User: The target is the antibiotic biosynthesis monooxygenase from Gaiella occulta.

Target sequence: MQALEMARFRVAPERVTEMREKRKVALEALRGEFPGLVSEQLVRLDERTWMDLIVWDTRETADTAAERAPQIPEAAAYFGALDEVVAMEHGEVVHSG

Starting nanobody, numbered sequentially along its chain: EVQLVESGGGLVQAGDSLRLSCTASGRTFFLFSTAWFRQAPGKEREFVSVINTVVDITDYADSVRGRFSISADSAKNTVYLQMNSLKPEDTAVYYCAVPDNWSRRLMVEPEEYAHWGQGTQVTVSS

Folding the sequences together gives this model.
Amino acid sequence: MQALEMARFRVAPERVTEMREKRKVALEALRGEFPGLVSEQLVRLDERTWMDLIVWDTRETADTAAERAPQIPEAAAYFGALDEVVAMEHGEVVHSG
Amino acid sequence: EVQLVESGGGLVQAGDSLRLSCTASGRTFFLFSTAWFRQAPGKEREFVSVINTVVDITDYADSVRGRFSISADSAKNTVYLQMNSLKPEDTAVYYCAVPDNWSRRLMVEPEEYAHWGQGTQVTVSS
Repeated sequence: MQALEMARFRVAPERVTEMREKRKVALEALRGEFPGLVSEQLVRLDERTWMDLIVWDTRETADTAAERAPQIPEAAAYFGALDEVVAMEHGEVVHSG
Repeated sequence: EVQLVESGGGLVQAGDSLRLSCTASGRTFFLFSTAWFRQAPGKEREFVSVINTVVDITDYADSVRGRFSISADSAKNTVYLQMNSLKPEDTAVYYCAVPDNWSRRLMVEPEEYAHWGQGTQVTVSS
């Protein structure tokens, strides 16, 4: 079953451009390392609050990616652009339309 | 889940050095702040040092600044606290801790940390 990674984070408005650029680079690196990255969406909830939604092909892949991504330089650089990660959760995708 | 194990404590004399290790299982070690706290008998836990490996920043309590040095070895999932010029006042149980979520802000309060090791005793005799 596919897994959904849900990360809610905050970023200062003046670093949004940097965050978007570093996120793009991080996703390229993650796709290269993990072919099981199915899709990604970046959602803005308010001026400072955003959500990353990433679909992984399996929960095992999602867990492995969460374990290894901090050691991937491009992913670490992306996190460095954020002010904080408010919540990081995983769920099972039980239906898709 | 993150599990933390401290090691390297012991009985030493004033002026000696010790190196504490905090080894993590799991993945949060390189993205999150890792901090050392200590607790002397009858006292509350107090902040000793913190490292944020994402932005490469460290900080220290004033009482240990210049004597203690915090560092990380990513290949071993380990954070070290090098303690030099030890004083009897440094006697305490030393704990390492990590938060659940990453923040750019250096976190110095125990309430900000979610995962704690069992502690390692450091005793400094005069």

Expert: All structures and binding effects here come from computation, not measurement.

User: Does L31F/V54F/S103G leave the binder's predicted affinity intact?

Expert: No, it drops sharply. Originally, binder V54 grazes the target's A76, F79 and G80, S103 grazes its D83 and E84, and L31 makes no steady contact. The candidate has no reliable pose, so the cause is unclear.

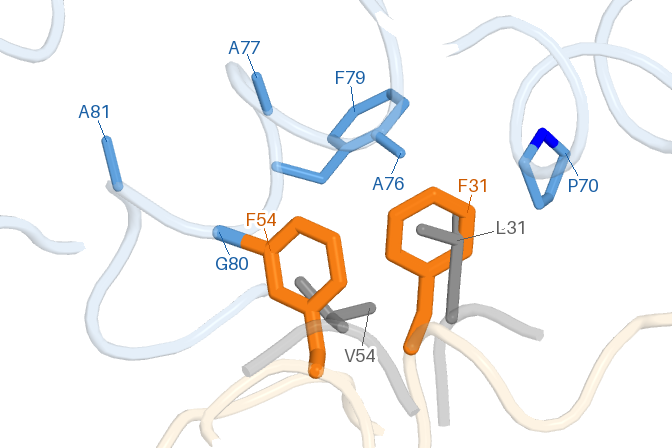
V54F and L31F near target P70, A76, F79 and G80, with old side chains gray, new ones orange and target residues blue. Here and below, any dashes link polar atoms that lie close in one sampled model; the text follows the consensus of the predictions, so the two can differ.

User: What is the predicted binding consequence of F30S/S103R/R104L?

Expert: Decline, and a large one. Binder R104 forms a salt bridge with target D83 and hydrogen-bonds to the backbone of target G80. Leucine's side chain can do neither, which may contribute, but the candidate cannot be placed with confidence.

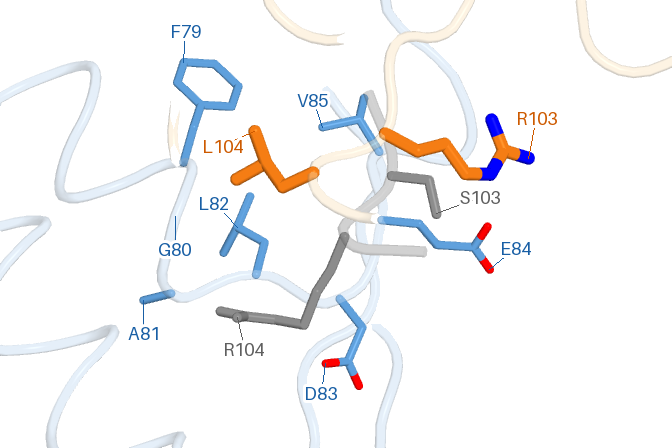
R104L and S103R laid onto the earlier pose, near target G80, D83 and E84.

User: Is F30W/V54R/W102H predicted to bind worse than the best design so far?

Expert: Yes, far worse. Binder W102 lies across target F79, G80 and L82 through E84. Histidine offers less hydrophobic surface, and V54R brings charge to a nonpolar patch. Either could hurt, though no dependable pose emerges to tell.

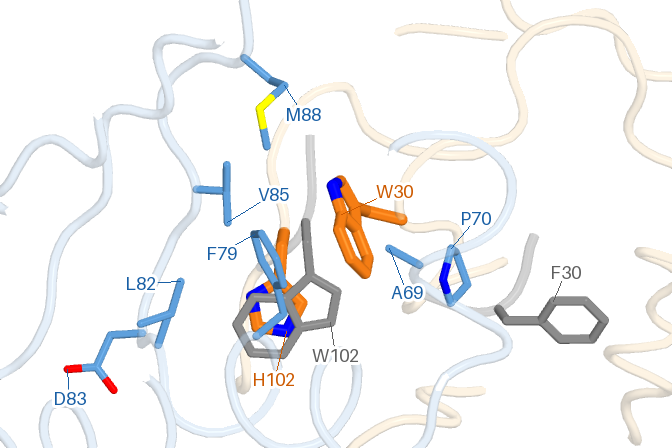
W102H and F30W near target P70, F79, L82 and V85.

User: Does R27N/N101D show enhanced predicted affinity?

Expert: No, greatly diminished. Binder R27 rests on target A66, while N101 donates a hydrogen bond to the backbone of target V86, which aspartate's side chain cannot do. The new pose is uncertain, and the starting design stays ahead.

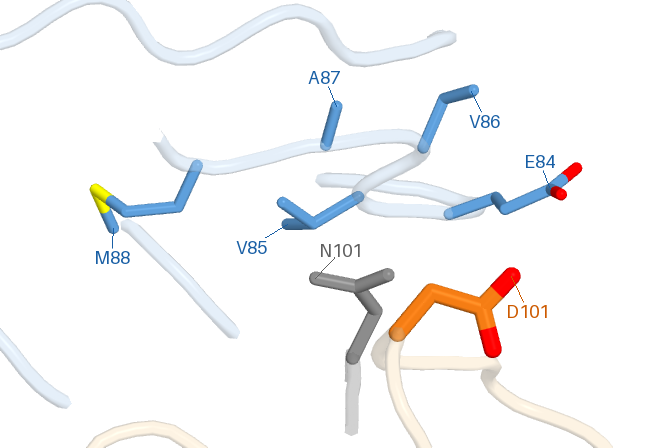
N101D near target V85, V86 and A87.

User: Does predicted affinity survive V55L/W102Y?

Expert: Yes, it actually increases, making this the best design so far. In CDR2, the longer L55 packs against target G80, which valine only brushes. In CDR3, Y102 covers less than tryptophan, but sits on target F79 and V85 and keeps the backbone hydrogen bond with V85. Either swap could account for the gain.

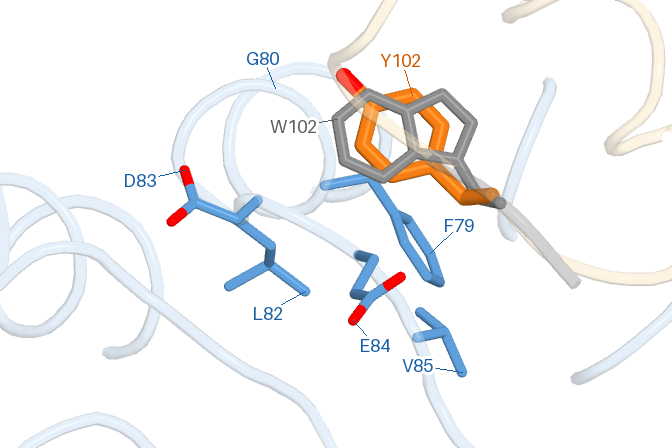
W102Y near target F79, G80, L82 and V85.

User: What verdict describes the predicted effect of S103N/R105G on binding?

Expert: Decline, a steep one. Binder position 103 skims target D83 and E84 both before and after, and 105 has no steady contact either way. Binder V54 loses its packing on target A76. Glycine might loosen CDR3, but the contacts explain little.

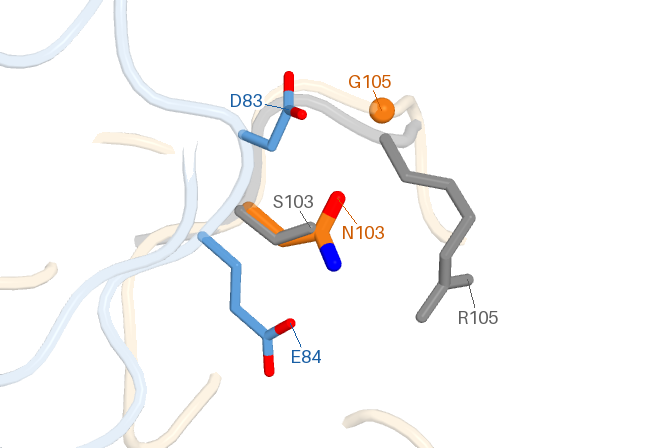
S103N and R105G near target D83 and E84.

User: Does F29Y/N101Y/S103N make a worse binder in the predictions?

Expert: No, it binds better, and all three swaps carry forward. Binder Y29 extends from target P70 to A66 and M88, adding a backbone hydrogen bond with A66. Y101 covers the target strand from V85 through M88, where asparagine packs only on V85. Rings plausibly suit this nonpolar surface. N103 still makes only glancing contact, and its presence here points to R105G as the likelier problem in the previous candidate.

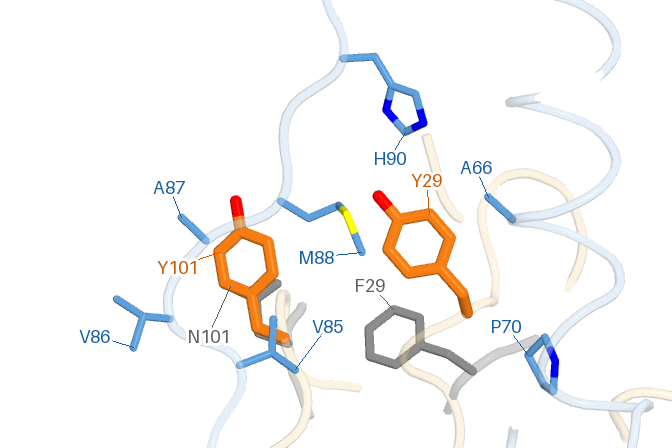
F29Y and N101Y near target A66, P70 and V85 through M88.

User: Is predicted affinity enhanced with G26V/T28E/F32Y?

Expert: No, diminished. Binder T28 hydrogen-bonds to the backbone of target E67, whereas E28 merely brushes target P70. Y32 keeps target P70 and F79 but loses A76, and V26 has no steady contact. Neighboring binder residues Y29 and F30 lose some packing too, suggesting that CDR1 shifts.

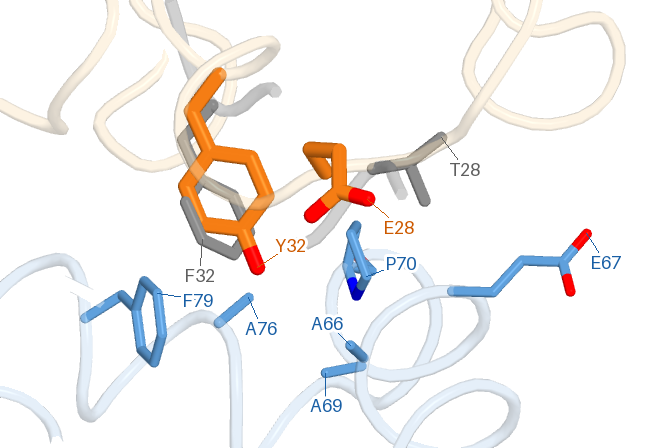
F32Y and T28E near target E67, P70, A76 and F79.

User: Does F30G/T53S/D100E leave predicted affinity intact?

Expert: It actually increases, and this becomes the best design so far. Binder position 30 gives up its packing on target F79, V85 and M88, and neither 53 nor 100 has steady contact before or after. Elsewhere, binder R27 gains a salt bridge with target D63 and packs on A66, while binder Y102 trades packing on target V85 for L82. Glycine may let CDR1 resettle, but no swap is tested alone.

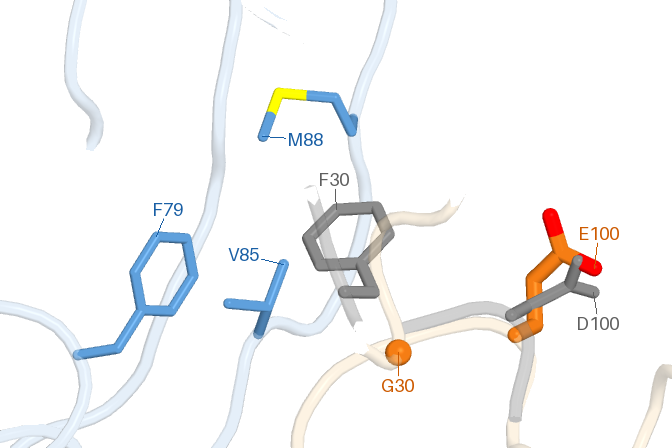
F30G and D100E near target F79, V85 and M88.

User: Sum up the predicted binding consequence of Y29W/V54I/R104D.

Expert: A large decline. Binder W29 and I54 both reach more of the target. D104 replaces arginine's like-charge proximity to target R15 with a salt bridge, but now puts negative charge beside target D83 and loses the hydrogen bond to G80. Binder L55, Y102 and N103 also lose contacts, so the local gains may come at the expense of the overall fit.

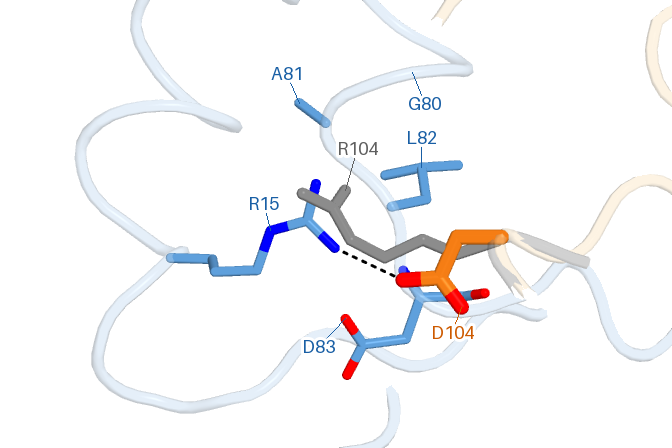
R104D near target R15, G80 and D83.

User: Is L55V/Y101F/Y102W a worse predicted binder than the best design so far?

Expert: Yes, much worse. Binder F101 covers the same target residues as tyrosine, and W102 adds packing and hydrogen bonds to the backbone of target F79 and L82. However, V55 only grazes target G80, and binder V54 loses its packing there. Weaker CDR2 contact may outweigh the larger ring's gains.

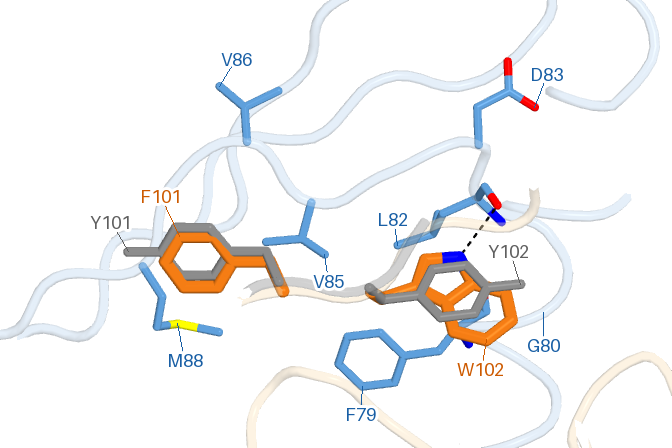
Y102W and Y101F near target F79, L82, V85 and M88.

User: Does F32Y/E112K enhance predicted affinity?

Expert: No, it is comparable, so neither swap is kept. Binder Y32 sits on target P70, A76 and F79 just as phenylalanine does, so the hydroxyl seems tolerated. Position 112 makes no steady contact with either charge, and binder N77 picks up target Q71.

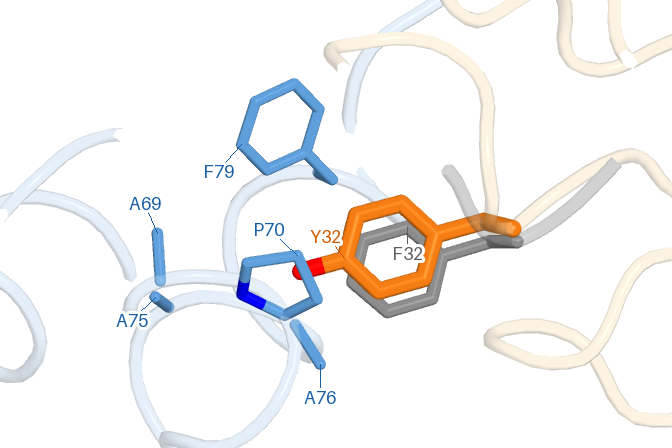
F32Y near target P70, A76 and F79.

User: Does predicted affinity hold with R27H/F32M/R104Q?

Expert: No, it falls a long way. Binder H27 touches target D63 without arginine's salt bridge, and M32 loses target P70. Q104 hydrogen-bonds to target R15 and D83, but no longer to G80. Any of these losses could contribute.

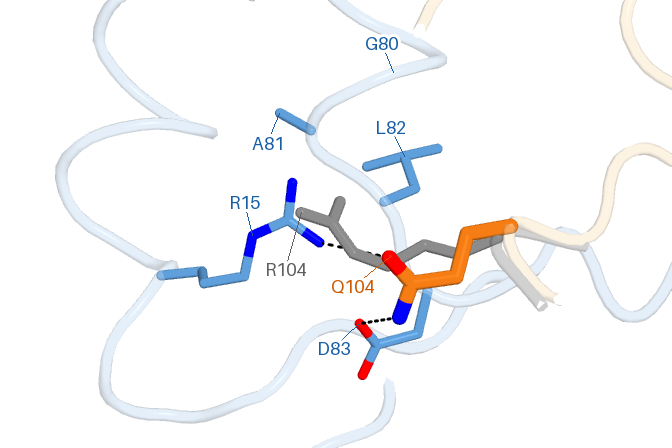
R104Q near target R15, G80 and D83.

User: How does G30S/F32E/V108T affect predicted binding?

Expert: Decline. Binder F32 packs on target P70, A76 and F79, while glutamate hardly reaches them, and its charge is probably a poor match for that hydrophobic patch. Positions 30 and 108 have no steady contact before or after.

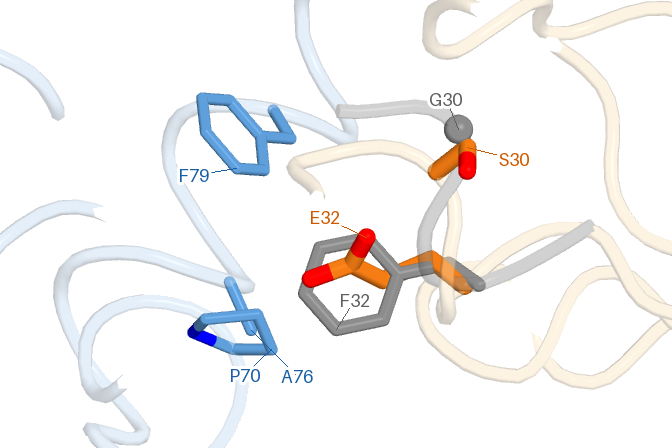
F32E and G30S near target P70, A76 and F79.

User: Is G30S/F32E/I57T predicted to bind worse than the best design so far?

Expert: Yes, it binds worse. Binder E32 again gives up the ring's packing, and position 57 makes no steady contact either way. The repeated decline implicates the shared G30S/F32E pair.

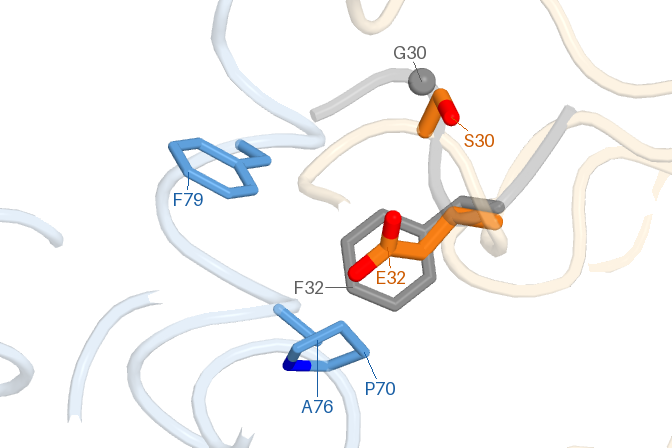
F32E and G30S beside target P70, A76 and F79.

User: Does Y29E/Y102M/R104Q show enhanced affinity in the predictions?

Expert: No, sharply diminished. It removes the binder's rings from target A66 and M88 and from F79 and L82, along with the arginine that bonds to target G80. Without a trustworthy pose, these effects cannot be separated.

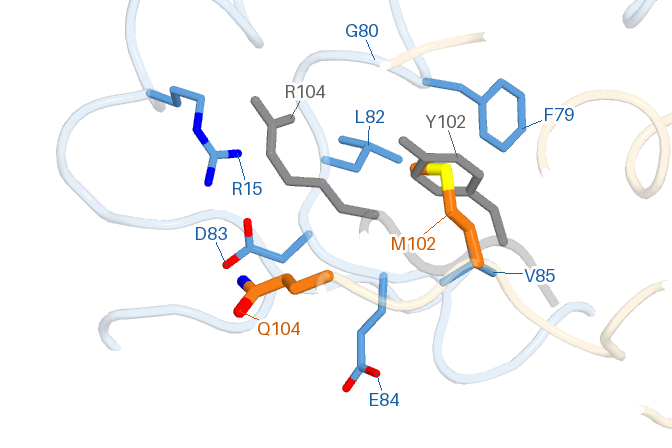
R104Q and Y102M laid onto the earlier pose, near target R15, F79, L82 and D83.

User: Does G30S/F32Y leave predicted affinity intact?

Expert: Yes, it is about the same, and the best design so far stands. Binder Y32 preserves the ring's contacts, and S30 has no steady ones. Binder R27 loses its salt bridge with target D63, while binder T28 gains a hydrogen bond to the backbone of target E67. Since serine is tolerated here, F32E probably explains the declines with G30S/F32E.

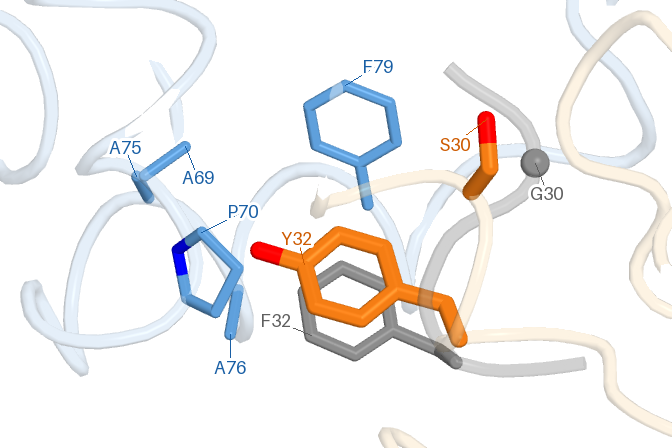
F32Y and G30S near target P70, A76 and F79.

User: Give the predicted binding consequence of R27W/Y29N/L55F in brief.

Expert: A large decline. Binder W27 lies on target A66, E67 and P70 but gives up the salt bridge with D63. N29 moves from target A66 and M88 to F79 and V85, and F55 still packs on target G80. Binder N103 loses its hydrogen bond to target E84. Losing the ring at 29 is one plausible cause.

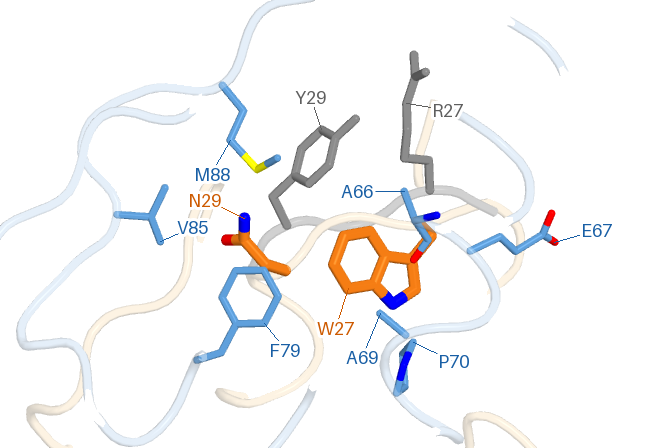
R27W and Y29N near target A66, P70, F79 and M88.

User: Which design is best overall?

Expert: The one combining V55L/W102Y, F29Y/N101Y/S103N and F30G/T53S/D100E. It has a confidently modelled interface and is predicted to bind far better than the start.

Final sequence: EVQLVESGGGLVQAGDSLRLSCTASGRTYGLFSTAWFRQAPGKEREFVSVINSVLDITDYADSVRGRFSISADSAKNTVYLQMNSLKPEDTAVYYCAVPEYYNRRLMVEPEEYAHWGQGTQVTVSS

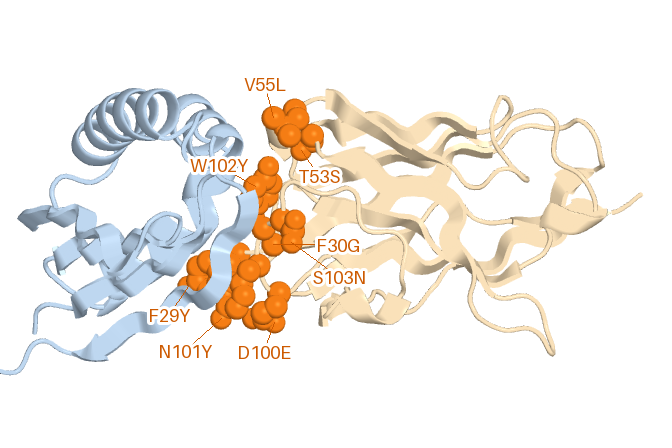
The whole final complex, with the target pale blue, the binder pale orange and side chains that differ from the start as orange spheres.

User: What does this target want from a binder?

Expert: The predictions favor rings on its nonpolar patches: binder Y29 on target A66 and M88, F32 or Y32 on P70, A76 and F79, Y101 along V85 through M88, and Y102 on F79 and L82. Aliphatic V54 and L55 in the binder cover target A76 and G80.

Polar contacts complete the interface. Binder Y102 and R104 pair their backbones with target V85 and D83, R104 also bonds to target G80, and N103 to target E84. Binder R27's salt bridge with target D63 appears dispensable when other contacts compensate.

The predictions disfavor glutamate at binder position 32. Candidates that remove the ring at 29 or replace R104 or R105 also fare poorly, though always alongside other swaps. Extra bulk is no reliable route to better predicted binding, since larger side chains can add contacts while their neighbors lose them.